# Substitutions in a minibinder against a Nudix hydrolase

A phenylalanine set in a glycine-rich loop is the most distinctive residue of the site examined here. The target that carries it is a Nudix hydrolase domain-containing protein from Actinomycetes, and the design is a helical minibinder of 78 residues. All structures and binding outcomes described here come from computation, not measurement.

Target sequence: MTDKHLVYCWIERDGQVLFLRRGPGVFLGGKWELPGGTVEPGEAHEAAAVREVAEETGLTVRLLGERSRTSWPDVDGRELTIHARIYTAEEQGRGEVVLNPAEHQEFTWIAPERVAGLDAAEHFRQQR

Starting design: SAGSESDLRELLEALVRLFRFFPRMPPRELRRQARRQIRKALFSRRARARFRRFVEARRRRASPPMARFLSDVIELAQ

Predicted starting complex, target first:
Amino acid sequence: MTDKHLVYCWIERDGQVLFLRRGPGVFLGGKWELPGGTVEPGEAHEAAAVREVAEETGLTVRLLGERSRTSWPDVDGRELTIHARIYTAEEQGRGEVVLNPAEHQEFTWIAPERVAGLDAAEHFRQQR
Amino acid sequence: SAGSESDLRELLEALVRLFRFFPRMPPRELRRQARRQIRKALFSRRARARFRRFVEARRRRASPPMARFLSDVIELAQ
């Protein structure tokens, strides 16, 4: 069993961070999350983060550094561990956010101090 | 965490909504999206096997149209 690696990007524009809302047809529909996704076999974590942002939002970003790491067990806690990294990322140009409605239904730019109030997974809400 | 019965129920309901909310999506693309959602929610083969059993139990009591849909879900969750 190979552990699962997730990567996300904290992207700020005018002091606000980009969050995406999961679509109605996906697991945990309606929850908010940072742009991101799964690191593919043979892919570097940083490359996955840039790729996922581009795929999900159309934005091109440069990574400034790692913001946080967390991990938790998958089903039953005995099969595998899920690892998540959040990077701080800077836009390369100011692009239009374009979503895939099968994946995400909306987006918001929200003040970092309001993130704790989003209906989102705990590891997103605990960012400083 | 995607292992509790409530998580499995929520995933199944999300799949029902996917097929309902995107009726104009080509069938191949719709199935690809459904498989993607299953794999994102259920990372391990053991988790997917548990989901298949959960869906199978419901298929046995379902109307014929729903049973056909649930059979497709079982196949997608391989």
């Amino acid at each position: 069993m190979t552990d699962k690696h997730l990567v996300y990007c904290w992207i700020e524009r005018d002091g606000q961070v980009l969050f995406l809302r999961r679509g109605p047809g996906v697991f945990l529909g309606g929850k908010w999350e940072l742009p991101g996704g799964t690191v593919e076999p043979g892919e570097a974590h940083e490359a996955a983060a840039v790729r996922e942002v581009a795929e999900e939002t159309g934005l091109t970003v440069r990574l400034l550094g790692e913001r946080s790491r967390t991990s938790w067990p998958d089903v039953d806690g005995r099969e595998l561990t899920i690892h998540a990294r959040i990077y701080t990322a800077e836009e390369q140009g100011r692009g239009e956010v374009v979503l895939n409605p099968a994946e995400h239904q909306e987006f918001t730019w929200i003040a970092p101090e309001r993130v704790a109030g989003l209906d989102a997974a705990e590891h997103f809400r605990q960012q400083r | 965490s995607a292992g509790s019965e409530s998580d499995l129920r929520e995933l199944l309901e999300a799949l029902v909504r996917l097929f309902r909310f995107f009726p104009r999506m080509p069938p191949r693309e719709l199935r690809r999206q459904a498989r993607r959602q299953i794999r994102k929610a259920l990372f391990s083969r053991r988790a997917r096997a548990r989901f298949r059993r959960f869906v199978e139990a419901r298929r046995r009591r379902a109307s014929p149209p729903m049973a056909r849909f649930l059979s497709d879900v079982i196949e997608l969750a391989q």

Each round alters the incumbent, meaning the best design so far, and is judged against it. Substitutions are always in the binder.

1. What follows from p.Arg20Glu/p.Arg39Asp, in helices 1 and 2? Predicted affinity rises, and the variant becomes the incumbent. The starting design cannot be placed reliably on the target, and neither new side chain makes a lasting contact. Replacing two bases with two acids lowers the positive charge of an arginine-rich binder, which may help, but neither substitution can be credited alone.

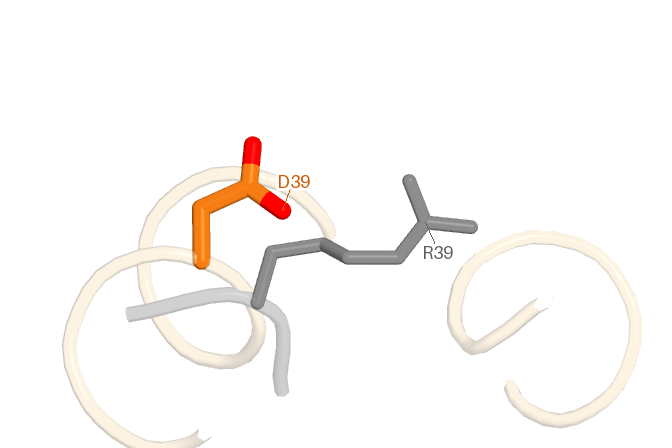
The p.Arg39Asp site, with the old side chain gray and the new one orange; target residues, blue in close-ups, are too distant to appear here. Each close-up shows one of several predicted models, with close polar atoms joined by dashes; some don't hold up in repeat predictions, and the text doesn't count them.

2. How does p.Phe43Leu, in the loop between helices 2 and 3, compare? It scores below the incumbent and is dropped. Binder Phe43 rests against target Lys4, Leu80 and Ile82, whereas the leucine variant has no dependable binding arrangement. In this version of the binder, the broad ring may help to seat the loop.

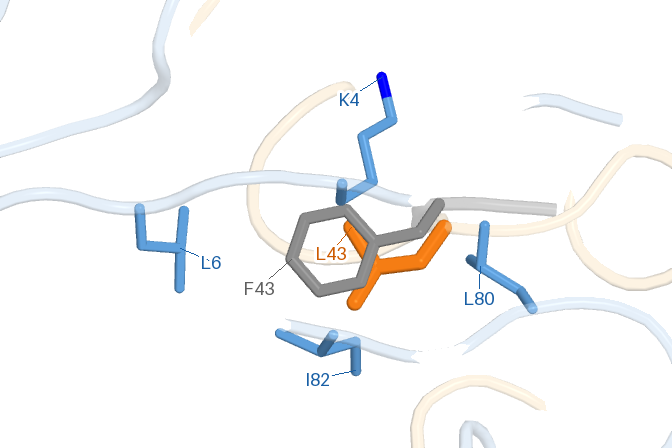
The p.Phe43Leu site with target Lys4, Leu6, Leu80 and Ile82.

3. What does p.Phe54Arg do in helix 3? It is predicted to stabilize the complex and is carried forward. Neither residue at position 54 touches the target consistently, but binder Ala2 now lies against target Phe27, the loop phenylalanine. The benefit is presumably indirect, perhaps a shift in how the helices sit once an aromatic group gives way to a charged one.

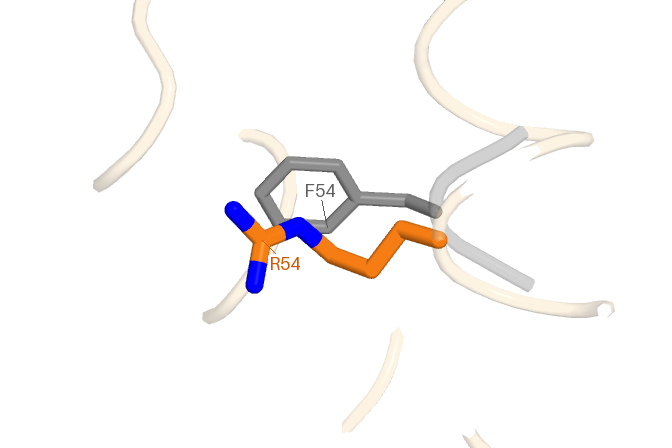
The p.Phe54Arg site, with no target residue near enough to draw.

4. With Arg54 in place, how does the loop substitution p.Phe43Leu fare? Predicted affinity falls, and the incumbent stays. Binder Phe43 now meets target Asp74 as well as Lys4, Leu80 and Ile82. Leucine keeps the other contacts but misses Asp74, suggesting that the smaller side chain covers this patch less fully in the current arrangement.

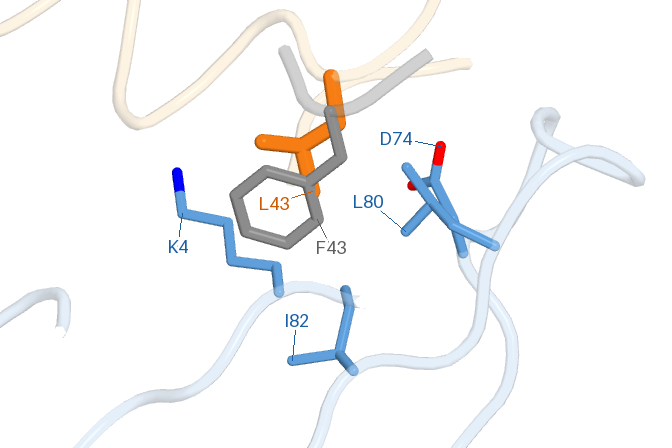
The p.Phe43Leu site with target Lys4, Asp74, Leu80 and Ile82.

5. What is the effect of p.Phe43Asp at the same loop position? It scores far below the incumbent and is discarded. Where the ring lay against target Lys4, Asp74, Leu80 and Ile82, the model no longer settles on a placement. A short carboxylate is probably costly to bury beside hydrophobic residues, and target Asp74 could repel it.

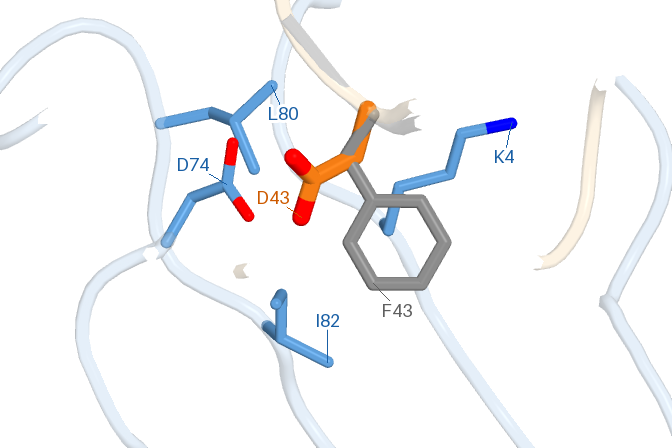
The p.Phe43Asp variant laid onto the earlier pose, with target Lys4, Asp74, Leu80 and Ile82.

6. What comes of p.Met25Tyr/p.Gln37Ala, in the loop after helix 1 and in helix 2? The pair is predicted to destabilize the complex greatly and is not kept. In the incumbent, Met25 only grazes target Ala102, and Gln37 leans on target Val26. The variant's position on the target is uncertain. Alanine may be too short to reach Val26, or tyrosine may crowd its loop; this round cannot separate the two.

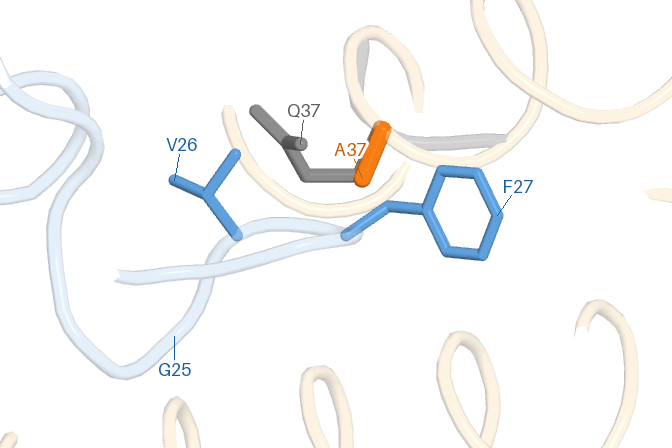
The p.Gln37Ala site, overlaid on the earlier pose, with target Gly25, Val26 and Phe27.

7. How does the design respond to p.Arg17Tyr/p.Phe22Tyr, in helix 1 and the following loop? Predicted affinity falls sharply, so the incumbent stands. Binder Arg17 lies against target Pro24 and hydrogen bonds to its backbone, while binder Phe22 covers target Pro101 and Ala102. With both tyrosines, no reliable complex emerges. Losing arginine's flexible hydrogen-bond donor could be responsible, as could adding a hydroxyl at a nonpolar contact.

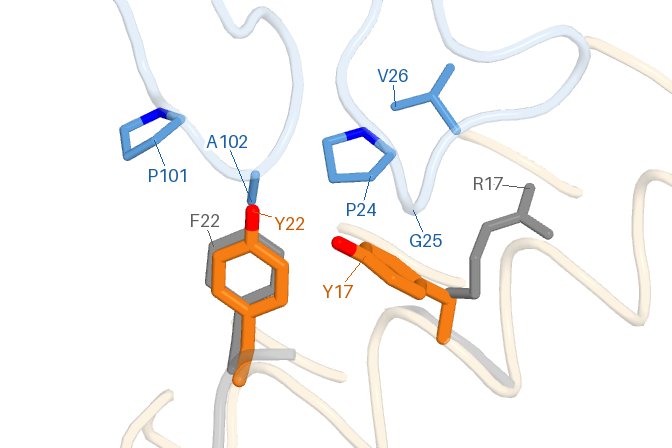
The p.Arg17Tyr/p.Phe22Tyr variant laid onto the earlier pose, with target Pro24, Gly25, Val26, Pro101 and Ala102.

8. Where does p.Gly3Ser/p.Phe21Arg, in the N-terminal loop and helix 1, rank? It scores above the incumbent and replaces it. Binder Ser3 settles against target Val75, which glycine only brushed. Binder Phe21 lay on target Pro24, whereas Arg21 just skims target Gly25. Elsewhere, binder Glu10 trades packing against target Leu28 for a hydrogen bond to its backbone, binder Glu29 bonds to target Asn100, and the backbone of binder Asp39 bonds to target Lys4. These polar gains may outweigh the lost packing, though neither substitution is tested alone.

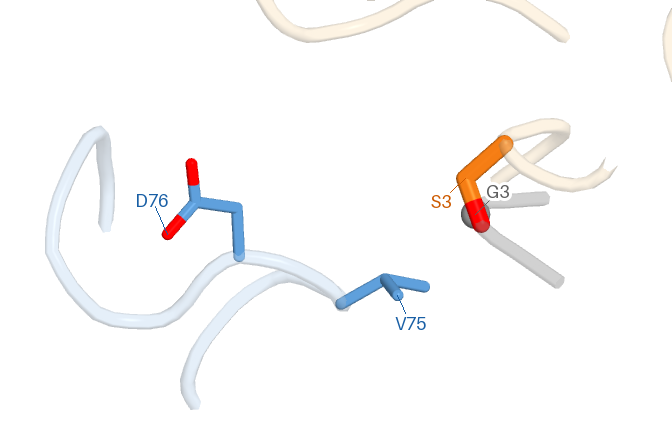
The p.Gly3Ser site with target Val75 and Asp76.

9. What happens with p.Phe22Ile/p.Arg45Glu, in the loop after helix 1 and in helix 3? Predicted affinity falls steeply, and both are dropped. The incumbent sets Phe22 against target Pro101 and Ala102, and Arg45 against target Met1, but the variant cannot be positioned with confidence. A branched side chain may be a poor stand-in for the flat ring, although the charge reversal could also contribute.

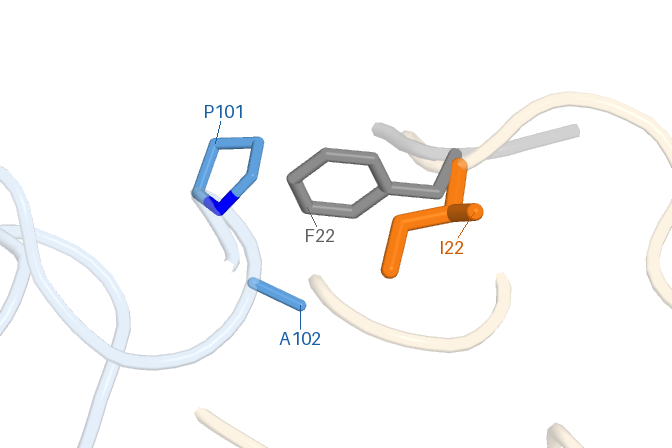
The p.Phe22Ile site with target Pro101 and Ala102.

10. What does p.Arg32Asp do in helix 2? It is predicted to destabilize the complex, so arginine stays. Binder Arg32 forms a salt bridge with target Glu55, while the shorter, negative aspartate finds no steady partner. Hydrogen bonds from binder Glu10, Glu29 and Gln33 to target Leu28, Asn100 and Glu103, respectively, also vanish. Binder Gln33 gains a bond to the target Ala102 backbone and binder Arg46 meets target Asp76, apparently without making up the loss.

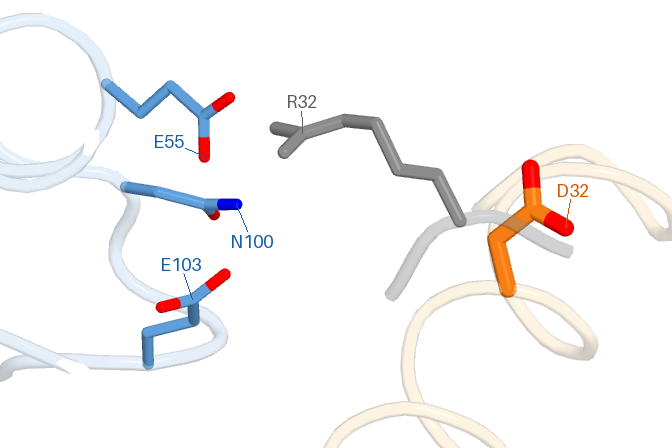
The p.Arg32Asp site with target Glu55, Asn100 and Glu103.

11. How does p.Phe22Val, in the loop after helix 1, compare? It scores far below the incumbent and is set aside. The packing of binder Phe22 against target Pro101 and Ala102 gives way to an ill-defined complex. This round isolates position 22. Aromatic rings stack well on proline, and valine probably lacks both the reach and the flat face for that contact.

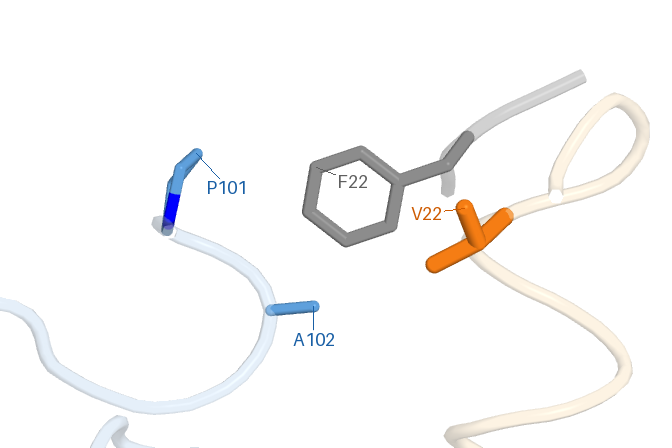
The p.Phe22Val site with target Pro101 and Ala102.

12. What follows from p.Glu10Tyr in helix 1? Predicted affinity falls, and glutamate is retained. Both side chains lie against target Phe27, but glutamate hydrogen bonds to the backbone of target Leu28 and tyrosine to that of Val26. A carboxylate is a good acceptor for a backbone amide and may suit this loop better than a bulky phenol.

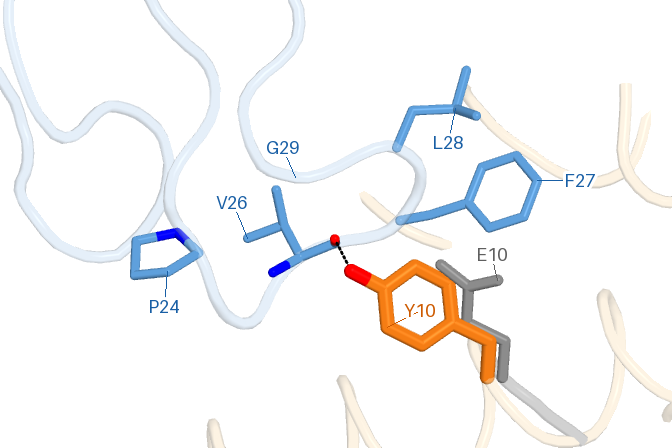
The p.Glu10Tyr site with target Pro24, Val26, Phe27, Leu28 and Gly29.

13. What is the effect of p.Ser1Thr at the binder's N terminus? It is predicted to destabilize the complex greatly and is rejected. Serine hydrogen bonds to target Asp74, whereas threonine rests against target Ile82. Binder Glu29 loses its bond to target Asn100, and binder Lys40 loses both its salt bridge with target Glu33 and its closeness to the like-charged target Arg22. Binder Arg21 gains contact with target Pro24. Such scattered changes suggest that the added methyl group shifts the modelled binder as a whole.

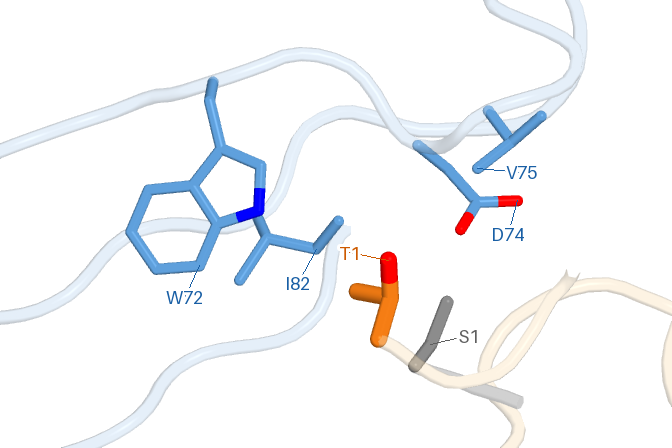
The p.Ser1Thr site with target Trp72, Asp74, Val75 and Ile82.

14. Where does p.Phe43Val, in the loop after helix 2, rank? It scores far below the incumbent, which is kept. Valine preserves the ring's contacts with target Lys4, Asp74 and Leu80 but misses Ile82. Also gone are the hydrogen bonds from binder Glu10 and Glu29 to target Leu28 and Asn100, and the salt bridge from binder Lys40 to target Glu33. Seating this short, beta-branched residue may pull other parts of the interface out of line.

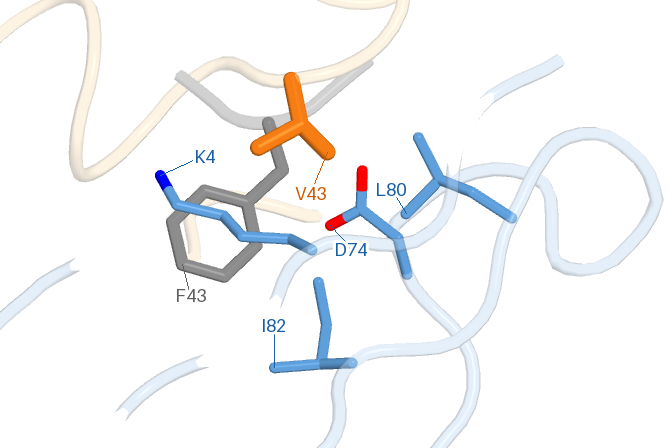
The p.Phe43Val site with target Lys4, Asp74, Leu80 and Ile82.

15. What comes of p.Gln33Ala/p.Gln37Val, both in helix 2? Predicted affinity falls sharply, and neither is adopted. Binder Gln33 lies against target Ala102 and Glu103 and hydrogen bonds to the latter, while binder Gln37 touches target Val26. The variant finds no convincing placement. Both replacements are shorter and lack a side-chain amide, so lost reach and polarity are plausible causes, with each position's share unknown.

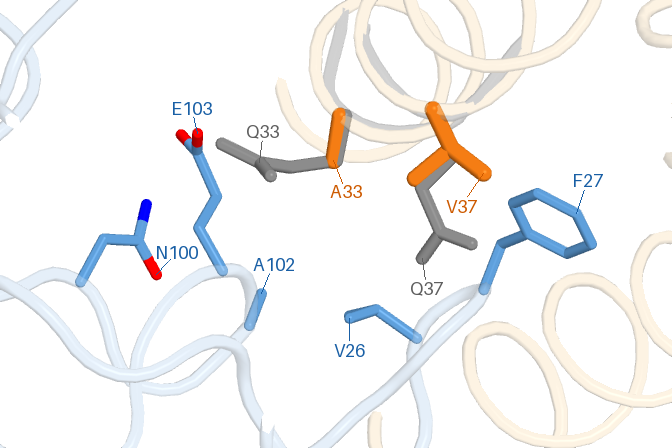
The p.Gln33Ala/p.Gln37Val variant laid onto the earlier pose, with target Val26, Phe27, Asn100, Ala102 and Glu103.

16. With Ser3 and Arg21 in place, how does the loop substitution p.Phe43Leu fare? Predicted affinity rises greatly, and the variant becomes the incumbent. Phenylalanine lay against target Lys4, Asp74, Leu80 and Ile82, yet leucine merely brushes Lys4. The gains lie elsewhere: binder Ala14 meets target Phe27, and binder Arg21 and Gln37 hydrogen bond to the backbones of target Pro24 and Phe27, respectively. Binder Ala2 and Asp7 leave Phe27, and binder Gln33 loses its bond to target Glu103. The binder appears to resettle around the target's phenylalanine loop. Since the same substitution scores below the incumbent in rounds 2 and 4, its benefit seems to depend on one or both substitutions from round 8.

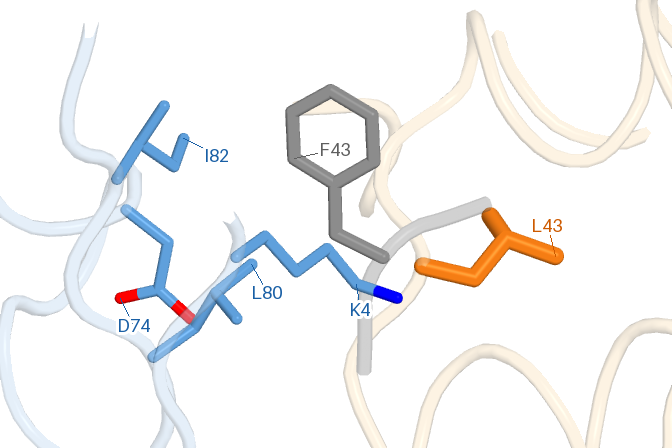
The p.Phe43Leu site with target Lys4, Asp74, Leu80 and Ile82.

The best design overall is that of round 16, carrying p.Gly3Ser/p.Arg20Glu/p.Phe21Arg/p.Arg39Asp/p.Phe43Leu/p.Phe54Arg. It scores far above the start, and its interface is predicted with confidence.

Final design: SASSESDLRELLEALVRLFERFPRMPPRELRRQARRQIDKALLSRRARARFRRRVEARRRRASPPMARFLSDVIELAQ

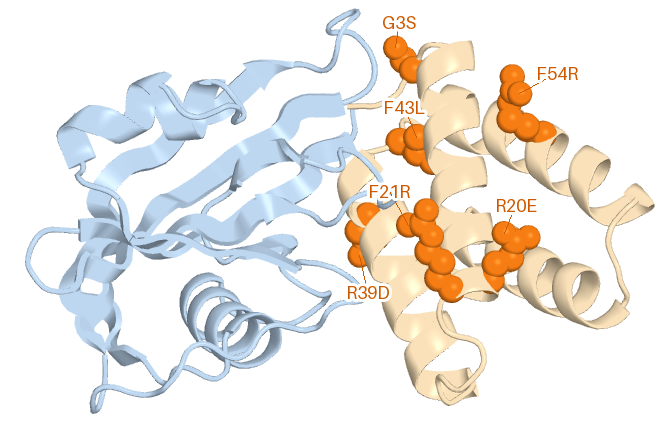
The whole final complex, with the target pale blue, the binder pale orange and the side chains that differ from the start as orange spheres.

The predictions favor a binder that surrounds target Phe27 while hydrogen bonding to the backbone of its loop. Binder Glu10, Leu11, Ala14, Lys40 and Ala41 supply the packing, through nonpolar side chains or the aliphatic stems of charged ones. Long polar side chains make the bonds: binder Glu10 to target Leu28, Arg17 to Gly25, Arg21 to Pro24, and Gln37 to Phe27.

Along helix 2, the modelled interface pairs positive side chains with the target's acids. Binder Arg32 bridges to target Glu55, binder Arg36 to target Glu52, Glu55, Glu56 and Glu103, and binder Lys40 to target Glu33, despite the nearby target Arg51 and Arg22. Of these three binder residues, only Arg32 is tested by substitution. Nearby, the predictions favor phenylalanine at binder position 22 over target Pro101 and Ala102, with binder Glu29 bonding to target Asn100 and binder Gln33 lying against target Ala102 and Glu103. At the other edge, hydrophobic binder Leu42 covers target Lys4, Leu6 and Ile82, while binder Ser44, Arg45 and Arg46 hold target Glu79 through side-chain and backbone bonds.

The predictions disfavor aspartate at binder position 32 or 43, valine at 22 or 43, tyrosine at 10 and threonine at 1, along with both pairs that shorten Gln37. They favor leucine at position 43 only in the design that already has Ser3 and Arg21, so the preferred side chain there depends on the rest of the binder.